# Side-chain choices for a minibinder against a DjlA domain protein

The chemical problem at this site is how to cover nonpolar side chains while still satisfying the charged groups and exposed backbone around them. The target is a *Streptomyces* co-chaperone DjlA N-terminal domain-containing protein, possibly just one domain of it, and the binder is a 63-residue helical miniprotein.

Target sequence: MAGTGIRTAWRVIDDGDFFCPGCGGDRCYQRLAGRRRMTLLGVPLLRLGKAAPVVSCVSCAGHYPLTALDDPTTTGLSALLRNAYLVVALALLAPADPVTRAAAVDSLREAGFPEISADGLAGLPTETEVRDALEPLAPHLAPQGRESLLLHGARIALADGPYTDAERVTLTLIGSSLRLAAADRERLLAAA

Starting binder: MLKRKIELIKILSFLYSFFSERYKKFIDYLKRKVAKAKSEEELEEILKRFEKYYEFVKEPSKQ

Co-folded model of the target and the binder:
């Protein structure tokens, strides 16, 4: 008569915060390590080895693969977005004369970057820093969000006249770092 | 109060289109909270949960 089953005994390894895909929000998780056992009439009699570790949401009790921890929380996403907007602005404001840079510093400070100074604009982001700010963010934005961020840069560039060659190079880097196709980048920059 | 709800729903609808599918549940949750709110205090609490996204992206809403 059947009375056998397989049960997993879970042990908490660690905990933290994650974006729970089931809840649709930032939640606490527990990382669980498991051992599988064969049961007879509910009694665990035989060890079957380790189960794959899981992430358990404390709020919904859902189990998720460890890769769920690779996605940012909404707090982490906000930080990535904040940094992306700052890096785009810095990359496109740098050629400006001292008066224009002072006004840009004031604007950035009022927009939520109080740590920015004129010396901060003198330390321009490299191509690598632009890519590092934008590429990790791109998978978490819809196409419209990635396009909006490129248009943010385009507006900064157009504020003092037509695109310069340097601004076009920088905007191309921004668009490609956001995983926008070349045709889409050109269309957006022309329409800005 | 209804006017403020409409304004917040517009902002949240823009943010919904901004983020990938994974995060749209969070925006939908916020929209439902705004719709159900019965006081200005509830609306302010909801606003605190997303204002850090809104402050950086406000310029695109002017297109």
């Amino acid at each position: 008569m059947a009375g056998t089953g397989i049960r997993t005994a879970w042990r908490v390894i660690d905990d933290g915060d994650f974006f729970c895909p089931g809840c649709g929000g930032d939640r606490c998780y527990q990382r669980l390590a498991g051992r599988r056992r064969m049961t007879l009439l509910g009694v665990p009699l035989l060890r079957l080895g380790k189960a794959a570790p899981v992430v358990s949401c404390v709020s919904c009790a859902g189990h998720y693969p460890l890769t769920a921890l690779d996605d940012p929380t909404t707090t982490g996403l906000s930080a990535l977005l904040r940094n992306a907007y700052l890096v785009v602005a810095l990359a496109l404001l740098a050629p400006a004369d001292p008066v224009t840079r002072a006004a840009a510093v004031d604007s950035l400070r009022e927009a939520g970057f109080p740590e920015i100074s004129a010396d901060g604009l003198a330390g321009l982001p490299t191509e690598t820093e632009v890519r590092d700010a934008l590429e990790p963010l791109a998978p978490h934005l819809a196409p419209q969000g990635r396009e909006s961020l490129l248009l943010h840069g385009a507006r900064i560039a157009l504020a003092d006249g037509p695109y310069t060659d340097a601004e076009r190079v920088t905007l191309t880097l921004i668009g490609s770092s956001l995983r926008l196709a070349a045709a889409d980048r050109e269309r957006l920059l022309a329409a800005a | 109060m209804l006017k403020r709800k409409i304004e917040l729903i517009k902002i949240l609808s823009f943010l919904y289109s901004f983020f990938s599918e994974r995060y749209k549940k969070f925006i939908d949750y916020l929209k439902r909270k705004v719709a159900k709110a019965k006081s200005e205090e509830e609306l302010e609490e909801i606003l605190k949960r997303f204002e850090k996204y809104y402050e950086f992206v406000k310029e695109p809403s002017k297109q």

All structures and changes in binding described here come from computation, and none has been measured in the lab. Each variant is compared with the parent sequence, meaning the best design up to that point.

## The second and third helices

The first substitution is R22K. Binder R22 forms a salt bridge with target D71 and lies against target F19. The prediction for this variant is no real gain or loss, so the parent stays. Lysine keeps the salt bridge but leaves target F19, suggesting that this particular packing contact adds little.

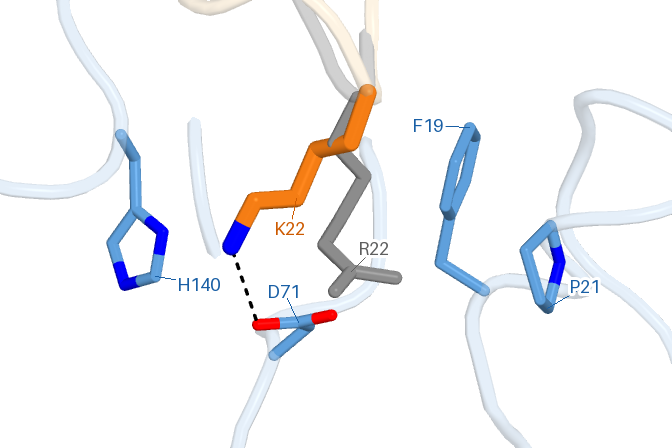
R22K near target F19, P21, D71 and H140, with the old side chain in gray, the new one in orange and target residues in blue. These views use one predicted model apiece and draw its polar contacts as dashes; the discussion ignores those that don't recur across predictions.

Next come K25E and Y53E together. Binder K25 hydrogen-bonds to the backbone of target P21 and touches G24, while binder Y53 hydrogen-bonds to the backbone of target T74 and rests on S78. The pair likely makes a far poorer binder and is discarded. E25 finds no lasting partner, and E53 has only a backbone hydrogen bond to target S78, although binder Y54 and F56 pick up some packing. Placing a carboxylate near the target's leucines may be costly, but either substitution could be responsible.

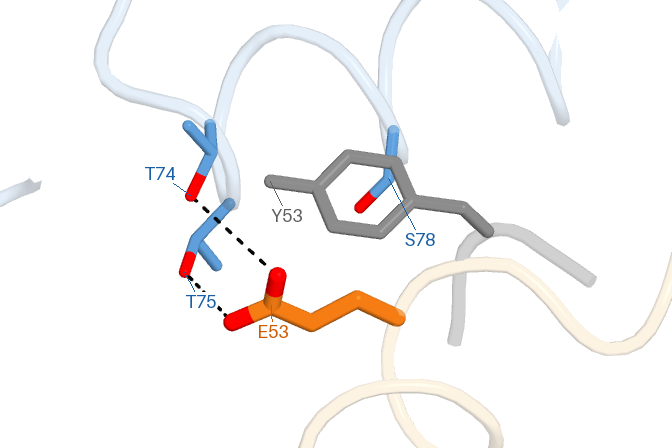
Y53E beside target T74, T75 and S78, with the old binder laid onto the new pose.

F56D replaces a binder ring that sits against target R82, Y85 and F113. According to the prediction, the binder becomes worse at holding the target, and phenylalanine stays. Aspartate reaches only Y85 and forms no salt bridge with R82. A short, charged side chain is probably a poor cover for this largely aromatic patch.

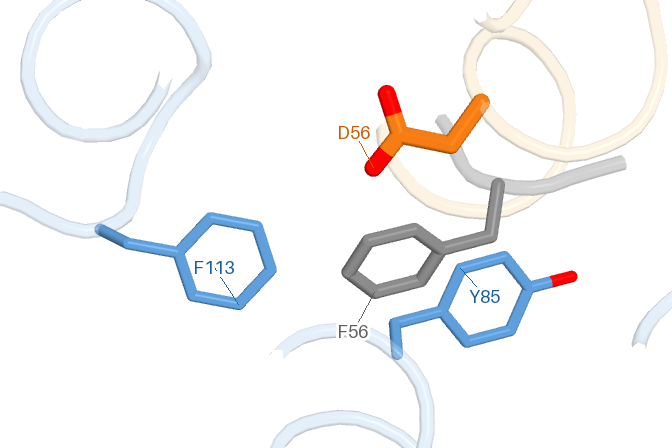
F56D with target Y85 and F113, the old binder superimposed on the new pose.

F26A removes the binder ring that leans on target T74. With alanine in place, the binder is expected to hold more loosely, so the variant is dropped. A26 touches target F19 and makes a backbone-to-backbone hydrogen bond with G24, but the T74 contact goes, as does the bond from binder K25 to target P21. The position seems to need enough bulk to reach T74.

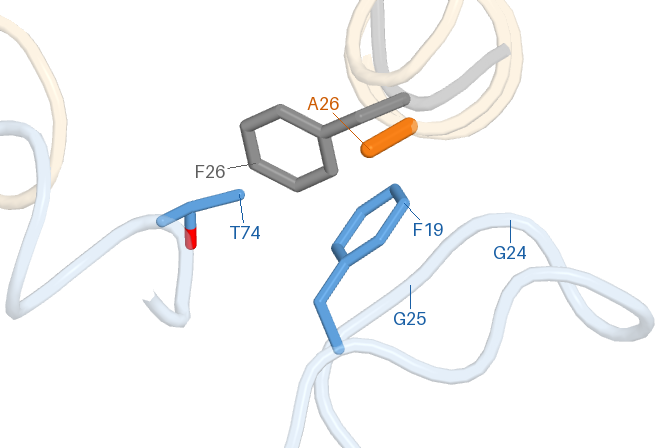
F26A among target F19, G24, G25 and T74.

Y23L changes a well-connected residue: binder Y23 packs against target F19, P72, L77 and H140 and hydrogen-bonds to the P72 backbone. The modelled interface is far worse than the parent's, and the variant is rejected. No reliable bound arrangement emerges, so there are no new contacts to interpret. Leucine lacks both the flat ring and the hydroxyl, and either loss might matter.

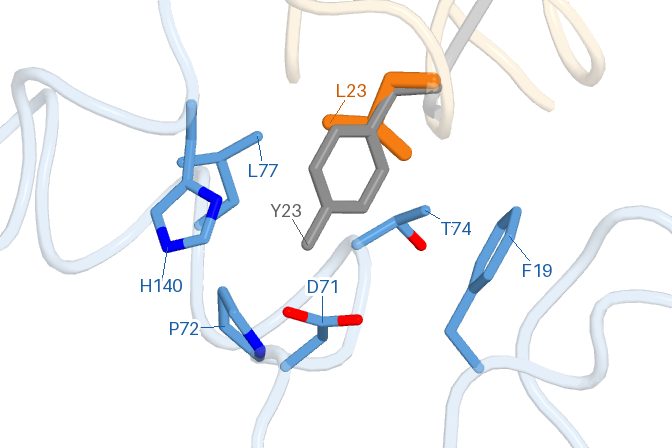
Y23L with target F19, D71, P72, T74, L77 and H140.

F26W puts a larger ring where binder F26 meets target T74. The variant comes out about even in predicted binding, and the parent is unchanged. Tryptophan keeps T74 and adds target F19. Taken with the alanine result, this suggests that phenylalanine already supplies the useful bulk.

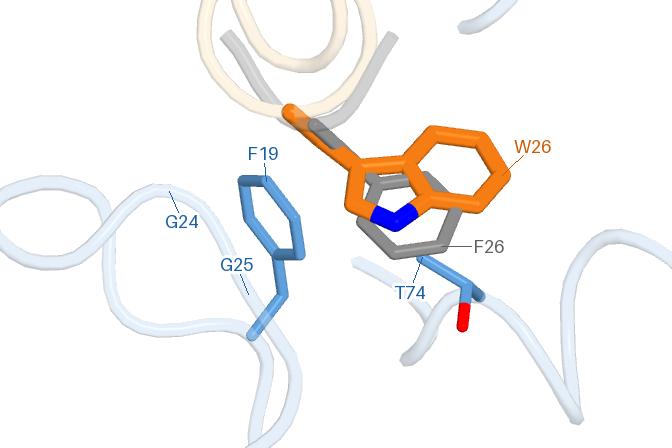
F26W next to target F19, G24, G25 and T74.

Y53L gives up the binder tyrosine that bonds to the target T74 backbone and lies on S78. This is likely a better binder, and it becomes the parent sequence. Leucine packs against target L77 and S78, with a backbone hydrogen bond to S78. Elsewhere, binder F26 gains target G24 and binder F18 loses target L81. A compact nonpolar side chain may fit this helix face well enough to outweigh the tyrosine's lost bond.

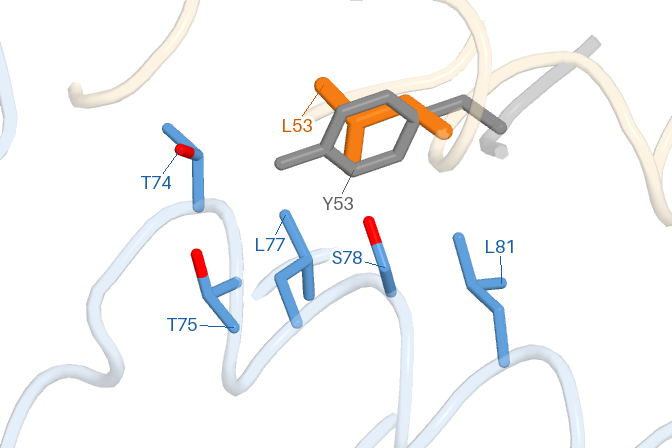
Y53L against target T74, T75, L77, S78 and L81.

## The loop at position 20 and the helix contacts around it

S20M and Y23R arrive together. Binder S20 packs on target H140 and bonds to its backbone through both main chain and side chain, while binder Y23 sits among target F19, P72, L77 and H140. The pair is predicted to weaken the binder's hold and is not kept.

M20 retains the main-chain bond and spreads onto target L141 and A142, but loses the side-chain bond. R23 still reaches target F19, L77 and the P72 backbone and adds a bond to T74, yet no longer packs on P72 or H140. Binder F26 and L53 also shed contacts, while F18 and K52 gain some. Losing the tyrosine ring is a plausible cause, though the two effects cannot be separated.

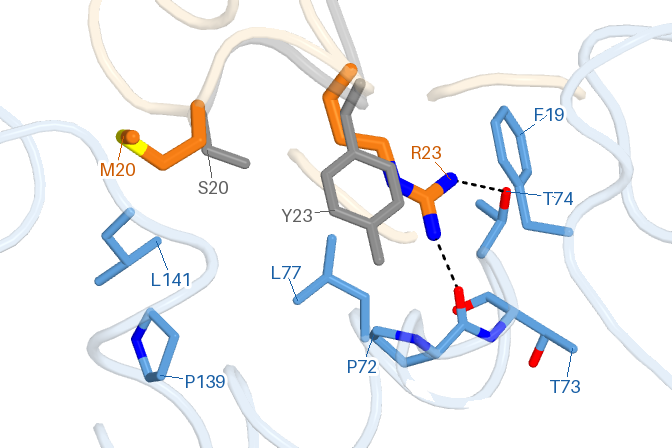
Y23R and S20M with target F19, P72, T73, T74, L77, P139 and L141.

The next variant combines K25M and L53G. In the parent, binder K25 bonds to the target P21 backbone and binder L53 covers target L77 and S78. With both changes, computed binding is looser, so the parent stands. M25 simply rests on target G24, and G53 only grazes S78, L81 and R82. Binder F56 also loses target R82. Glycine removes packing surface and tends to destabilize helices, which could explain the decline, but the lost lysine bond may contribute.

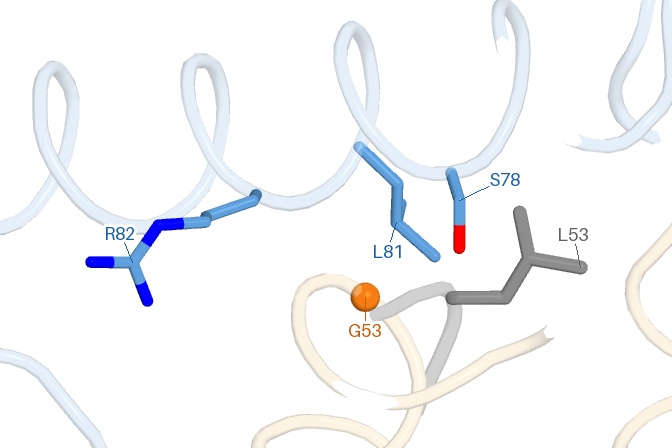
L53G near target S78, L81 and R82, with the old binder overlaid on the new pose.

S20N alters the binder serine that bonds to the backbone of target H140. The predicted interface is about as good as the parent's, and serine is retained. Asparagine keeps the main-chain bond and the packing on H140, and directs its side chain to the backbone of target P139. One small polar group apparently stands in for another.

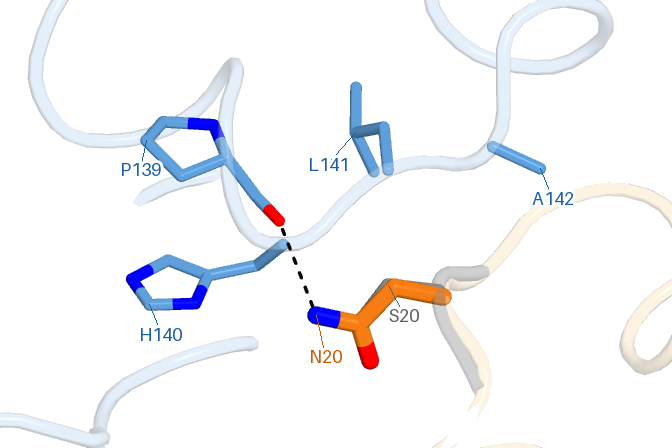
S20N alongside target P139, H140, L141 and A142.

Y23M puts a flexible chain in place of the binder ring that bridges target F19, P72, L77 and H140. The variant is predicted to bind worse and is dropped. Methionine touches only H140, and the binder shifts, bringing its Y29 onto target G24. As with leucine, being nonpolar does not appear to be enough here.

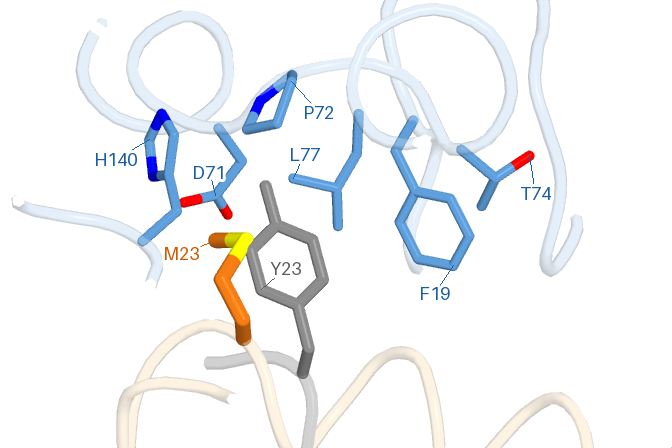
Y23M with target F19, D71, P72, T74, L77 and H140.

## The C-terminal end and the rest of the binding face

P60I changes a proline late in the binder's third helix, where it touches target R155. The result is likely a better binder, and it takes over as the parent sequence. Isoleucine settles against target Y85, S148 and L149. Binder F56 gains target L81, binder E59 takes up a contact with Y85 as V57 loses one, and binder K62 makes a backbone hydrogen bond to target R155. Isoleucine probably fills this patch better, and replacing proline may also make the helix end more regular.

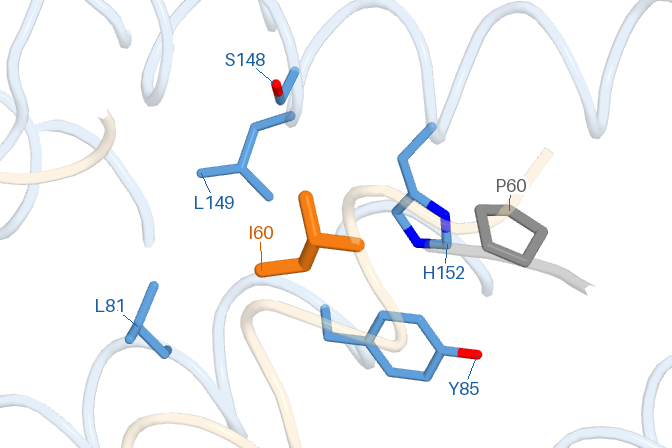
P60I by target L81, Y85, S148, L149 and H152, with the old binder laid onto the new pose.

Y23N places a small amide where binder Y23 spans target F19, P72, L77 and H140. By the prediction, the binder holds the target less well, so tyrosine remains. Asparagine touches P72 and H140 and hydrogen-bonds to both the backbone and side chain of H140. However, it misses target F19, L77 and the P72 backbone bond, and binder R22 loses its salt bridge. Every replacement at this position gives up part of tyrosine's reach, which suggests that the whole set of contacts matters.

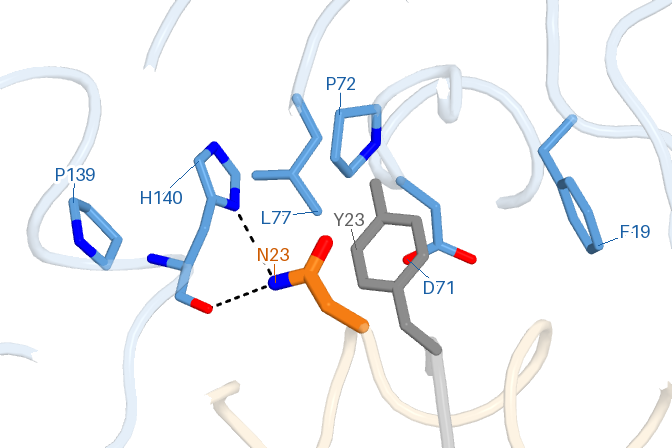
Y23N among target F19, D71, P72, L77, P139 and H140.

L53F and I60V are made together. Binder L53 lies on target L77 and S78, and binder I60 on target Y85, S148 and L149. With both in place, the binder is expected to hold far more loosely, and the pair is discarded. F53 contacts target S78 and L81 but not L77, while V60 has no persistent contact. Binder K62 loses its bond to target R155, and a new salt bridge from binder E55 to target R82 evidently fails to compensate. Size may matter at both positions, though this variant cannot apportion the loss.

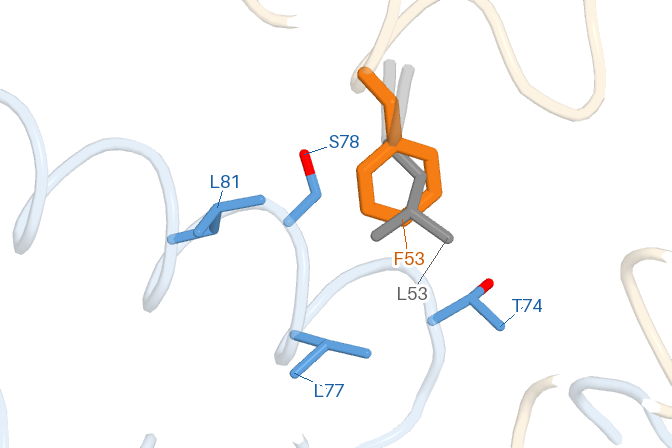
L53F beside target T74, L77, S78 and L81.

K62R swaps the binder tail residue that makes a backbone hydrogen bond to target R155. The modelled interface is roughly equal to the parent's, which carries on unchanged. Arginine makes the same bond, as one might expect for a conservative swap at a backbone contact.

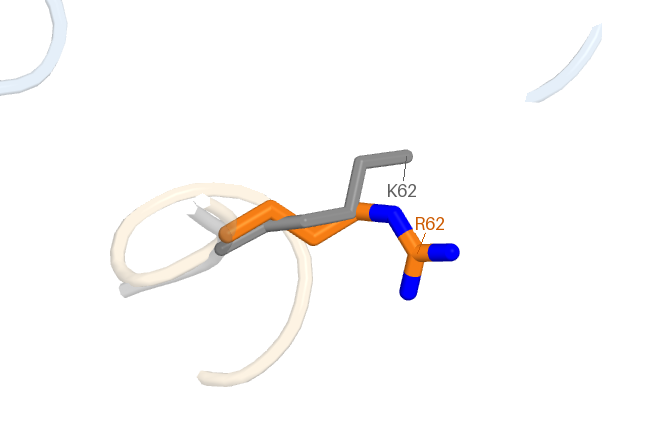
K62R, with no target residue close enough to be drawn.

V57I and S61E change two marginal contacts: binder V57 only brushes target L81, and binder S61 is just within reach of target S148 and R155. This variant is predicted to bind far worse and is dropped. Neither new side chain engages the target consistently. Binder Y23 loses its packing on target P72, L53 loses L77, and Y56's position, still a phenylalanine here, loses F113, with only minor gains elsewhere. The binder may be seated differently, but the local contacts do not explain so large a decline.

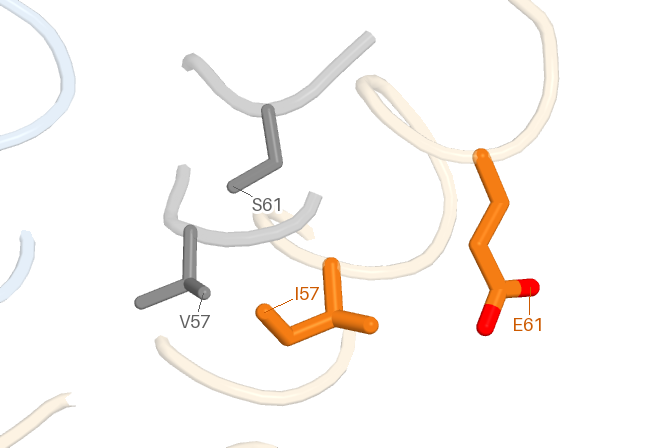
S61E and V57I, with the old binder laid onto the new pose and no target residue near enough to draw.

Y29N and F56Y are introduced as a pair. Binder Y29 skims target C23 and G24, while binder F56 packs against target L81, R82, Y85 and F113. Together they likely make a better binder, and both are carried forward. N29 hydrogen-bonds to the backbone of target C23, and binder K25 now bonds to that of target G22. Y56 keeps the ring's packing, extends it to target A111, and hydrogen-bonds to R82 and the A111 backbone. Both substitutions add plausible polar contacts, so neither can be given sole credit.

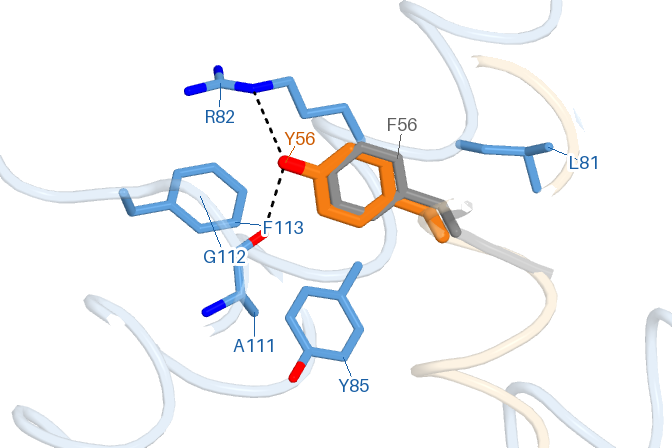
F56Y with target L81, R82, Y85, A111, G112 and F113.

## The whole interface

The best design overall carries Y29N, Y53L, F56Y and P60I. It is predicted to bind far better than the starting design, with a confidently modelled interface.

Final binder: MLKRKIELIKILSFLYSFFSERYKKFIDNLKRKVAKAKSEEELEEILKRFEKLYEYVKEISKQ

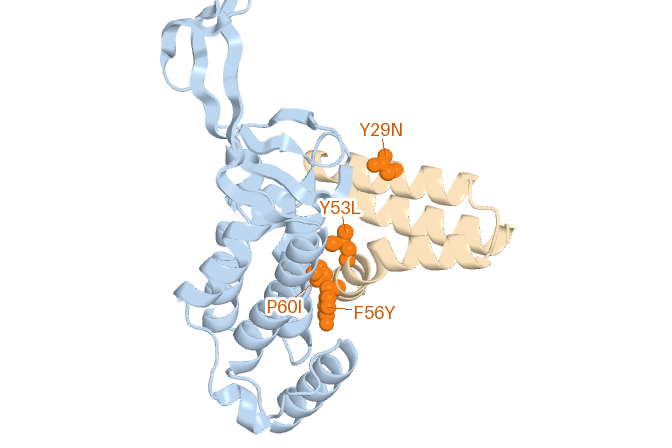
The final complex, with the target in pale blue, the binder in pale orange and the side chains that differ from the start as orange spheres.

Around target F19, P72, L77 and H140, the predictions favor tyrosine at binder position 23, with a large aromatic residue at 26 to reach target T74. Binder 20 accepts serine or asparagine, and binder 22 accepts arginine or lysine opposite target D71. Binder F18 and F19 pack around target L141, but neither is varied, so their importance is inferred from contacts alone.

Along the binder's third helix, the predictions favor leucine at 53 against target L77 and S78, an aromatic ring at 56 against R82, Y85 and F113, and isoleucine at 60 against Y85, S148 and L149. Tyrosine at 56 and asparagine at 29 are favored as a pair.

They disfavor replacing binder Y23, shrinking 26 to alanine and putting aspartate at 56. With less certainty, since the evidence comes from paired substitutions, they also argue against glutamate, glycine or phenylalanine at 53, valine at 60, and V57I combined with S61E.